Changing a nanobody against bacterial dihydrofolate reductase

The surface this nanobody covers on bacterial dihydrofolate reductase is a patchwork of helices and loops. It offers a hydrophobic patch bordered by lysines, exposed backbone, and several acidic side chains. The binder reaches it with its three variable loops (CDR1, CDR2 and CDR3) and part of its framework.

Target sequence: MTQPRITLIAAVSENGVIGRDLDMPWKLSTDLKRFKALTMGKPMIMGRKTFESIGKPLPGRETIVLTRDGAFSAEGVHVAHTWEEAVAKGEELAGKAGADAVAVAGGAEIYALALPHVQTLFLTQVHTALEGDAVFPSFDRSQFREVKREDHPQGPDDEHPFTFIDLERRR

Starting binder: QVQLQESGGGLVQAGGSLRLSCAASGSISIFNILGWYRQAPGKQRELVAVIIGGRIRYADSVKGRFTISRDNAKNTVYLQMDSLRPEDTAVYYCNARRPLDPDDDYWGQGTQVTVSS

Modelled complex:
Amino acid sequence: MTQPRITLIAAVSENGVIGRDLDMPWKLSTDLKRFKALTMGKPMIMGRKTFESIGKPLPGRETIVLTRDGAFSAEGVHVAHTWEEAVAKGEELAGKAGADAVAVAGGAEIYALALPHVQTLFLTQVHTALEGDAVFPSFDRSQFREVKREDHPQGPDDEHPFTFIDLERRR
Amino acid sequence: QVQLQESGGGLVQAGGSLRLSCAASGSISIFNILGWYRQAPGKQRELVAVIIGGRIRYADSVKGRFTISRDNAKNTVYLQMDSLRPEDTAVYYCNARRPLDPDDDYWGQGTQVTVSS
Repeated sequence: MTQPRITLIAAVSENGVIGRDLDMPWKLSTDLKRFKALTMGKPMIMGRKTFESIGKPLPGRETIVLTRDGAFSAEGVHVAHTWEEAVAKGEELAGKAGADAVAVAGGAEIYALALPHVQTLFLTQVHTALEGDAVFPSFDRSQFREVKREDHPQGPDDEHPFTFIDLERRR
Repeated sequence: QVQLQESGGGLVQAGGSLRLSCAASGSISIFNILGWYRQAPGKQRELVAVIIGGRIRYADSVKGRFTISRDNAKNTVYLQMDSLRPEDTAVYYCNARRPLDPDDDYWGQGTQVTVSS
């Protein structure tokens, strides 16, 4: 029985901004297509505010909402109240789906909880500085090696140029 | 699937006003992001104005002159354009989308705005 990896997907501006709850400070259609490709068929862990900004479970991906609110519920999602509960549910769902990963999608608090446990970070460096109150948590980057870098000029449906950066945790 | 149709474009003299409308074939209340973009000949499409949740963002070039609004009961997004300038000449596109879902990202066909000096 192969235990699934924990992956993390985030887009981060030059000054560390990842957005605000319902605010997406940029539109990067190329990055959204990559997000879908990286998460399709995999369970996803996200915070309540991130889920509420989407407004529904994303098709083709089981949703686990990690929240301290014991009364929170929503149709079509799994609710967890600790990181350990979220991971256990994610591993169960991944096993049922034959998925090799459980994906973590924001926000900042959820990223901070996940970072000590993730094997792979799929980062999009957005080449602009933007106003925002949600920032990506600091982490010890020396624990990871860069395994892929792909520079993208601003495309016709992208508001900014960006770089995809894949980091793998060192053994 | 939602269809978006822009209207209200046309020819206007500099200093004039236009109001663009974007009618949706379904409810717009389900979209967290509603916006107007424009594309001048030979240029990339650029943001004009966007409603994201409860916040509004404008391009610097239109701040103070343009106002975005929505009417959920009519499933319509508006762009009021005042103090128009020749550099506002472009095709204006309406966009409605949800965060993190590229399949819920809808565009209209565009409406031409031409500002003469």

Every structure and binding effect described here is a computed prediction, and none has been measured. Residues are numbered sequentially along each chain, without an antibody numbering scheme. Each trial makes substitutions in the binder and is compared with the baseline, the best design so far, which is initially the starting sequence.

Trial 1. The substitutions are R55→H in CDR2 and R98→E in CDR3. R55 forms a salt bridge with the target's D23, close to the like-charged R20. R98 hydrogen-bonds to the backbone of the target's I54 and lies against K56, another positive charge. The variant is predicted to bind worse, and the model cannot place it with confidence. Any relief from repulsion may be outweighed by losing the arginines' contacts, though the two effects cannot be separated.

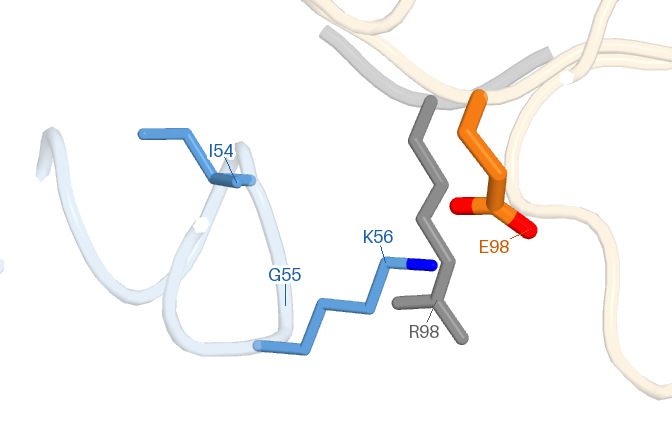
R98→E beside the target's I54, G55 and K56, with the old side chain gray, the new one orange and the target's residues blue. In every panel, a dashed line is a polar contact in that particular model; the discussion ignores those that don't recur across predictions.

Trial 2. D103→Y and D104→T replace neighboring CDR3 aspartates, which form salt bridges with the target's K36 and K56, respectively. This pair is expected to reduce affinity sharply. No reliable binding arrangement emerges. Neither new side chain carries a negative charge, so a plausible cost is leaving one or both lysines without a partner.

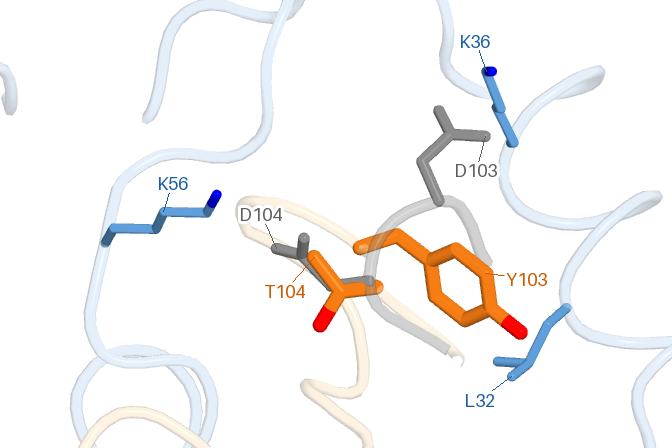
D103→Y and D104→T, laid onto the baseline's pose, with the target's L32, K36 and K56.

Trial 3. R55→L comes with D105→N in CDR3. The arginine pairs with the target's D23, and the aspartate with its K27. By the model, the variant is far less likely to bind, and its position on the target is uncertain. Asparagine keeps roughly the shape of aspartate but not the charge, while leucine has no polar group. Losing two salt bridges at once probably accounts for the drop.

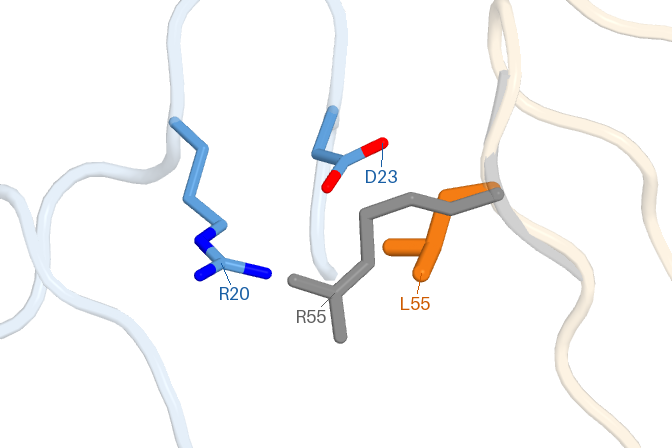
R55→L, laid onto the baseline's pose, near the target's R20 and D23.

Trial 4. Two CDR3 residues change, R98→K and L100→V. R98 contacts the target's I54 and K56, and L100 sits against the hydrophobic F35 and I54. The result is far inferior by the score, with no dependable model of the complex. Both substitutions keep their chemical class, but valine has less reach than leucine, and lysine lacks arginine's broad, flat tip. Either difference could matter.

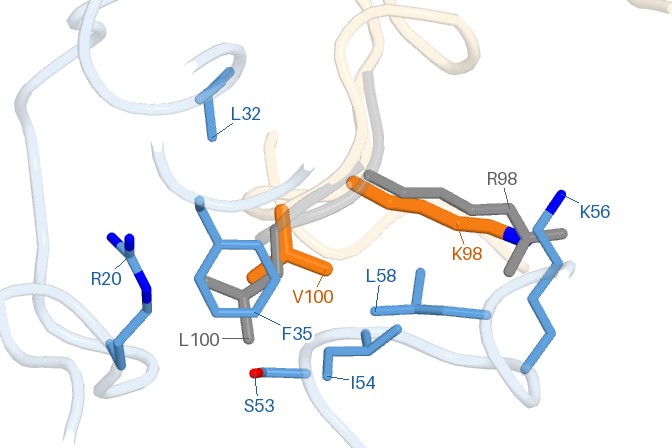
L100→V and R98→K among target residues including F35, I54, K56 and L58.

Trial 5. R98→P is made alone, removing the side chain that hydrogen-bonds to the target's I54 backbone and rests on K56. It is predicted to be very harmful, and the binder finds no convincing placement. Proline restricts the backbone and here directly precedes the binder's P99. The likely problem is a distorted CDR3, along with the loss of a long side chain to lay against the target.

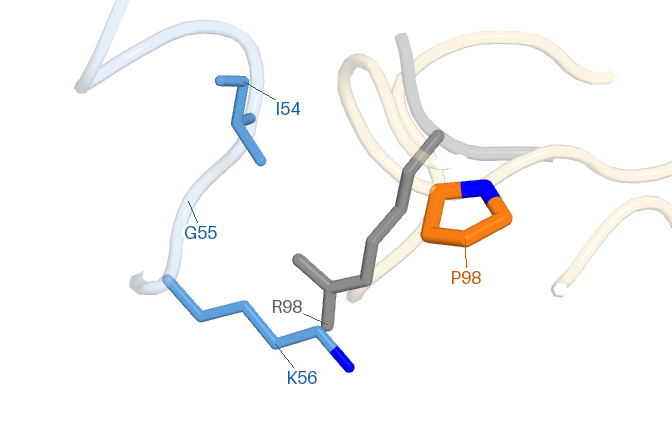
R98→P, laid onto the baseline's pose, beside the target's I54, G55 and K56.

Trial 6. R98→Y and D104→Q alter two residues that meet the target's K56, the first by packing and the second through a salt bridge. Together they are predicted to be harmless, with no clear gain, so the baseline stays. Y98 still rests on K56 but loses the hydrogen bond to I54, and Q104 only grazes the lysine. The binder's P99 and D101 also lose contact with the target's S53 and L58. Removing a positive charge near K56 may offset the lost salt bridge. Evidently neither R98 nor D104 is indispensable in this combination.

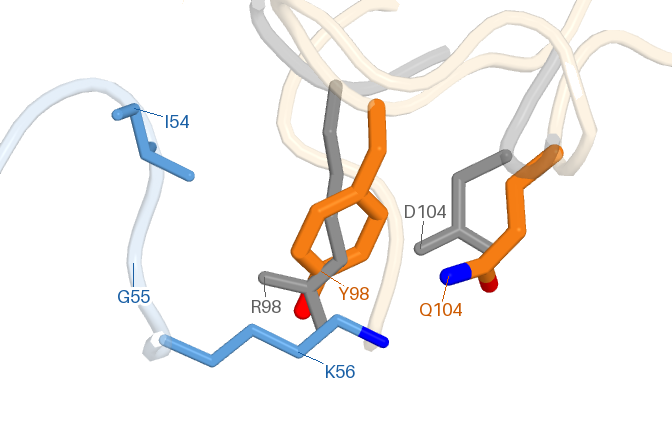
R98→Y and D104→Q with the target's I54, G55 and K56.

Trial 7. N95→Q lengthens a residue at the base of CDR3 that only brushes the target's K27, while D103→H replaces the partner of its K36. The variant is predicted to bind much worse, and its docking is unresolved. This is the second large decline involving D103, which suggests that its salt bridge matters, although a second substitution accompanies it each time.

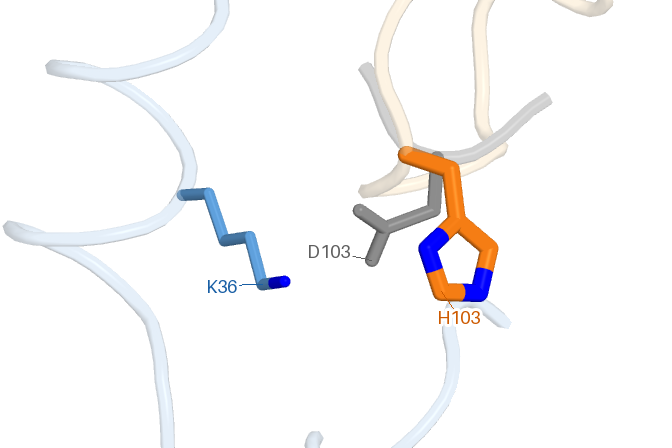
D103→H, laid onto the baseline's pose, facing the target's K36.

Trial 8. In CDR3, R97→L and D101→T change residues that lie against the target's K27 and L58, respectively. The model finds this design much less likely to bind and offers no trustworthy pose. Neither old residue forms a salt bridge with the target in the baseline, so the contacts explain little. Shorter reach at position 97 or a change in loop shape may be responsible.

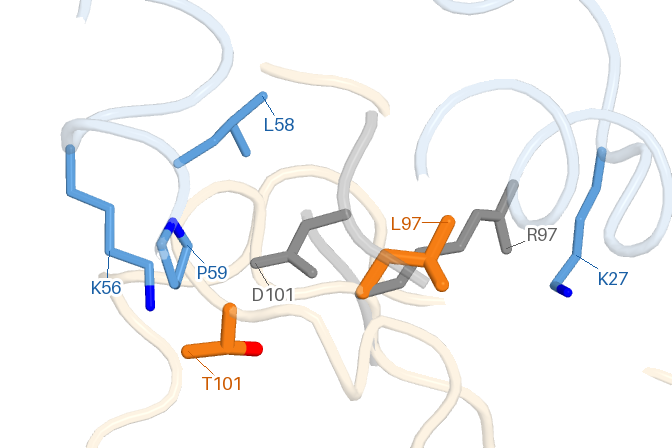
D101→T and R97→L, laid onto the baseline's pose, with the target's K27, K56, L58 and P59.

Trial 9. I52→R in CDR2 is combined with D101→L. I52 touches the target's D23, and D101 its L58. A large loss of affinity is expected, and the complex cannot be modelled confidently. Arginine beside an aspartate and leucine beside a leucine both look reasonable, so simple matching does not explain this. As in trial 8, D101 is gone, which hints that the loop or the target's nearby K56 favors an acid there.

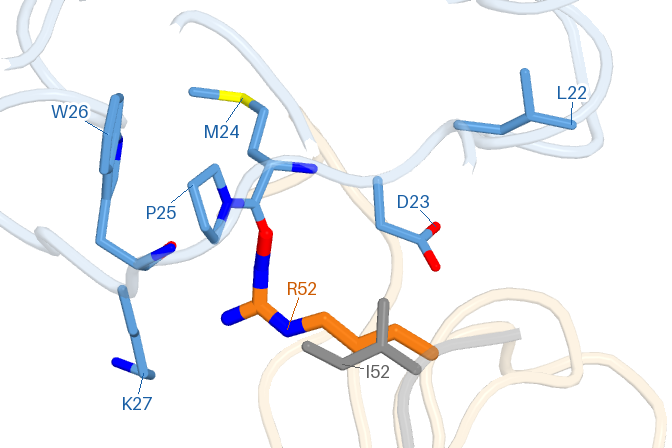
I52→R beside the target's stretch from L22 to K27.

Trial 10. L100→M changes the residue lying on the target's F35 and I54, and D105→Y replaces the salt-bridge partner of its K27. The combination is predicted to be strongly harmful, leaving the binding geometry undetermined. Methionine is hydrophobic but more flexible than leucine, and tyrosine cannot supply aspartate's charge. The loss of D105, shared with trial 3, could be enough to explain the result.

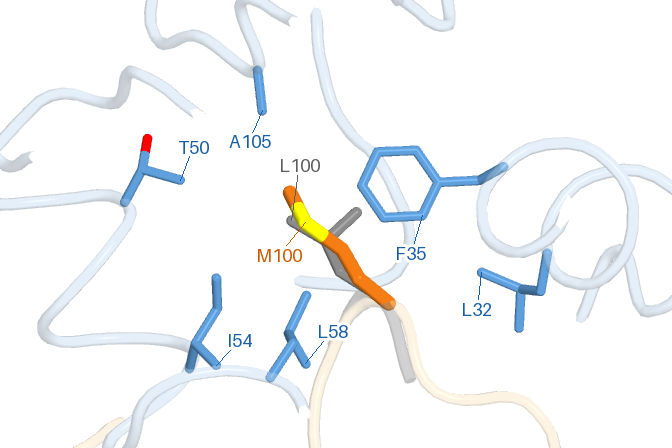
L100→M among the target's L32, F35, T50, I54 and L58.

Trial 11. N95→V and L100→Y alter a marginal contact with the target's K27 and the packing against its F35 and I54. By the score, this variant is greatly inferior, and it has no well-defined pose. Tyrosine may be too bulky or too polar for the space leucine fills, but valine at the base of CDR3 could also disturb the loop.

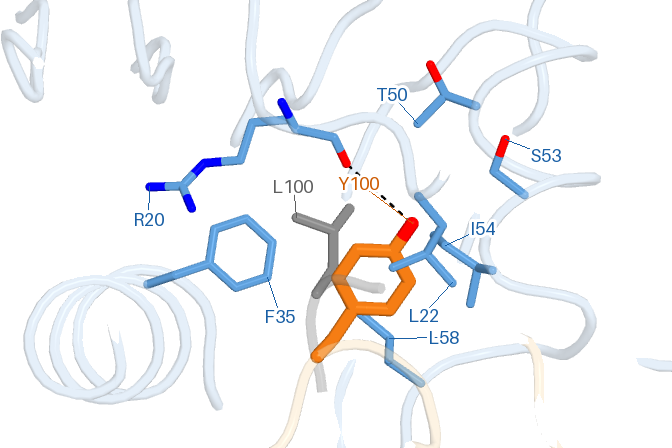
L100→Y with target residues including R20, F35, I54 and L58.

Trial 12. R55→V removes the arginine paired with the target's D23, and L100→I moves the branch point of the side chain lying on its F35 and I54. Predicted binding is far worse, again without a credible placement. All three variants lacking R55 and all four lacking L100 have now lost ground. That pattern suggests a need for the salt bridge and for leucine's shape, though neither position has been changed alone.

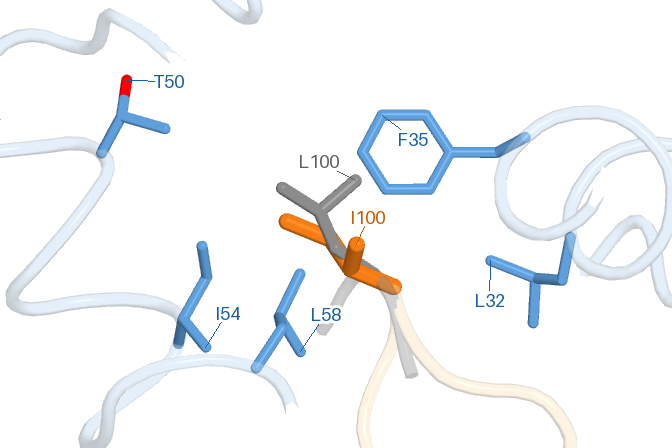
L100→I among the target's L32, F35, T50, I54 and L58.

Trial 13. F31→Y changes a CDR1 residue with no stable target contact, and I52→M changes the CDR2 residue touching the target's D23. The pair is expected to enhance affinity, and both substitutions enter the baseline. M52 keeps the D23 contact and also reaches the target's M24, while Y31 still has no lasting partner. The longer, flexible methionine may fit this loop better, but the gain belongs to the pair.

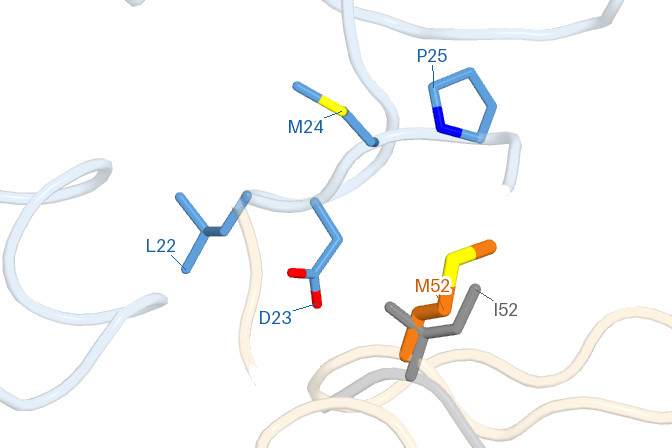
I52→M beside the target's L22, D23, M24 and P25.

Trial 14. M52→K is paired with R97→G. M52 lies on the target's D23 and M24, and R97 rests against its K27 despite their like charges. The design is predicted to bind much worse. K52 keeps touching D23 and hydrogen-bonds to the backbone of the target's M24 and W26, and the binder's D105 gains a hydrogen bond to the target's S29. G97, however, has no sustained contact. Lost packing and a floppier CDR3 plausibly outweigh the new hydrogen bonds.

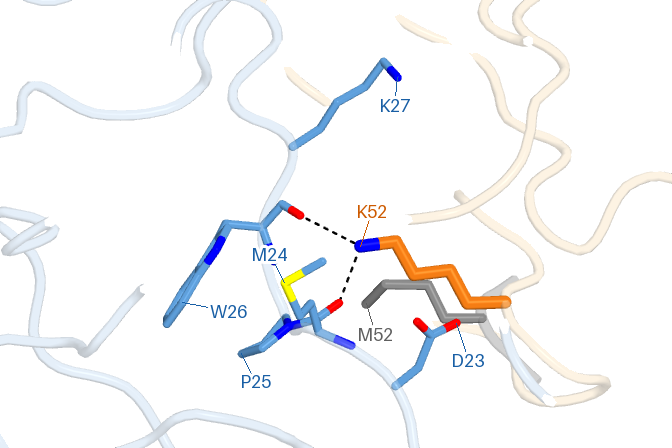
M52→K with the target's D23, M24, P25, W26 and K27.

Trial 15. N32→Y is a single substitution in CDR1, where the asparagine touches the target's S53. It is predicted to be helpful and is carried into the baseline. Y32 itself makes no persistent target contact. Instead, the binder's Y31 settles onto the target's I54 and G55, and R98 packs against I54. Meanwhile M52 leaves the target's D23, and D104 loses its salt bridge to K56. The benefit is probably indirect, with the new ring repositioning its neighbors.

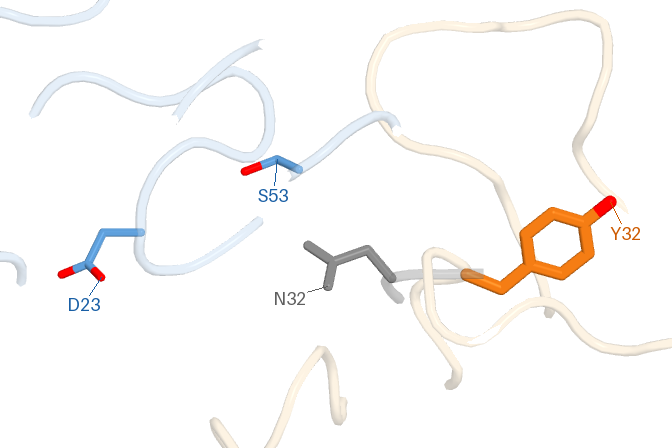
N32→Y near the target's D23 and S53.

Trial 16. Y31→F removes the hydroxyl from a ring now lying on the target's E52, I54 and G55. R57→N shortens a CDR2 residue that touches the target's M24, hydrogen-bonds to the P25 backbone and pairs with E159. This variant is less likely to bind, by the model. F31 has no steady contact, and N57 merely rests on P25. The binder's Y32, V50 and M52 gain packing, but its Q44 loses a hydrogen bond to the target's Q154, and R98 no longer packs on I54. Both the lost salt bridge and the disengaged ring could contribute.

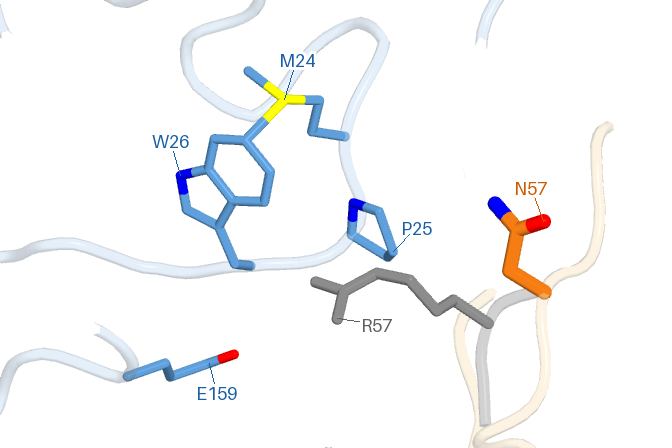
R57→N with the target's M24, P25, W26 and E159.

Trial 17. M52→R replaces a residue now resting on the target's P25, and P102→V changes the CDR3 residue lying across its L32, K33 and K36. The design is superior by the score and becomes the baseline. R52 hydrogen-bonds to the backbone of the target's D23 and S53 and packs on M24, while V102 keeps proline's partners. The binder's V50 now touches M24, R57 shifts its backbone hydrogen bond from P25 to M24, and R97 gains one to P25. Arginine's bridging of two target segments may help, as may valine's freer backbone. R52 also appeared in trial 9, so its value may depend on context, or D101→L may have caused that decline.

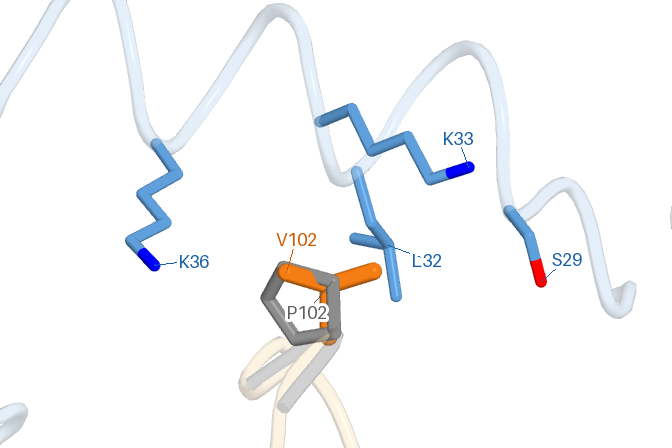
P102→V against the target's S29, L32, K33 and K36.

Trial 18. I33→R changes a CDR1 residue packed on the target's P25. R97→T shortens one that hydrogen-bonds to the P25 backbone and lies along K27. The substitutions are expected to reduce affinity and are not kept. R33 touches the target's M24 and hydrogen-bonds to its backbone, while T97 retains only the K27 contact. The binder's R52 loses its hydrogen bond to D23, and its Y37 and V50 lose packing on K27 and M24. Another arginine may crowd a loop already well supplied with hydrogen-bond donors, and threonine probably lacks the reach of R97.

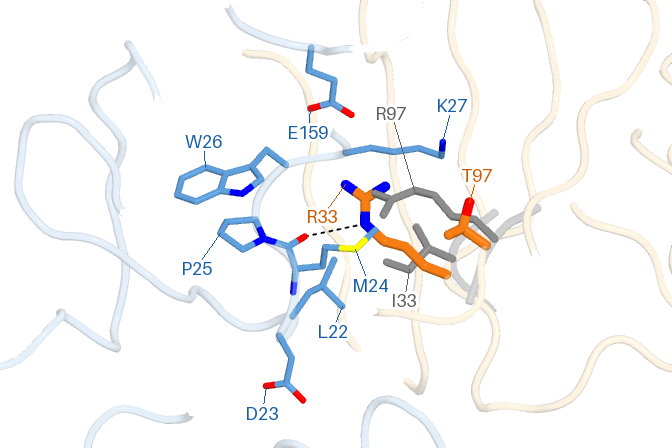
I33→R and R97→T with target residues including M24, P25, K27 and E159.

The best design is the one from trial 17, which differs from the start by F31→Y, N32→Y, I52→R and P102→V. It is predicted to bind far better than the starting nanobody, and its interface is modelled with confidence.

Final binder: QVQLQESGGGLVQAGGSLRLSCAASGSISIYYILGWYRQAPGKQRELVAVIRGGRIRYADSVKGRFTISRDNAKNTVYLQMDSLRPEDTAVYYCNARRPLDVDDDYWGQGTQVTVSS

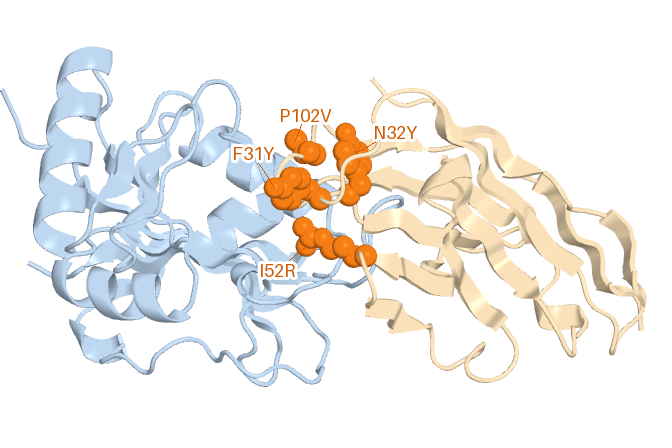
The whole final complex, with the target pale blue, the binder pale orange and the side chains that differ from the start as orange spheres.

The predictions favor a CDR3 that meets the target's lysines with acids. In the final model, the binder's D101 pairs with K56, D103 with K36 and D105 with K27, whereas D104 appears more dispensable. Among these charges, the target accepts modest hydrophobic side chains: the binder's L100 against I54 and R20, and V102 against L32, K33 and K36. Position 98 seems to need a large side chain to lie on the target's K56, either arginine or, alongside Q104, tyrosine.

The target's D23–P25 loop favors long hydrogen-bond donors. The binder's R52, R57 and R97 reach its backbone, while R55 and R57 form salt bridges with the target's D23 and E159. In CDR1, the favored arrangement has Y31 on the target's I54 and G55, apparently helped by Y32. The framework residues Y37, Q44 and R45 hold the target's E159, Q154 and D157, but go untested.

The predictions argue against proline at binder position 98. Less directly, since these changes come in pairs, they argue against neutralizing D101, D103 or D105, replacing L100, shortening R55, R57 or R97, or adding arginine at position 33. They favor extending contact with the target's D23–P25 loop and the surface around its I54 while those anchors stay in place.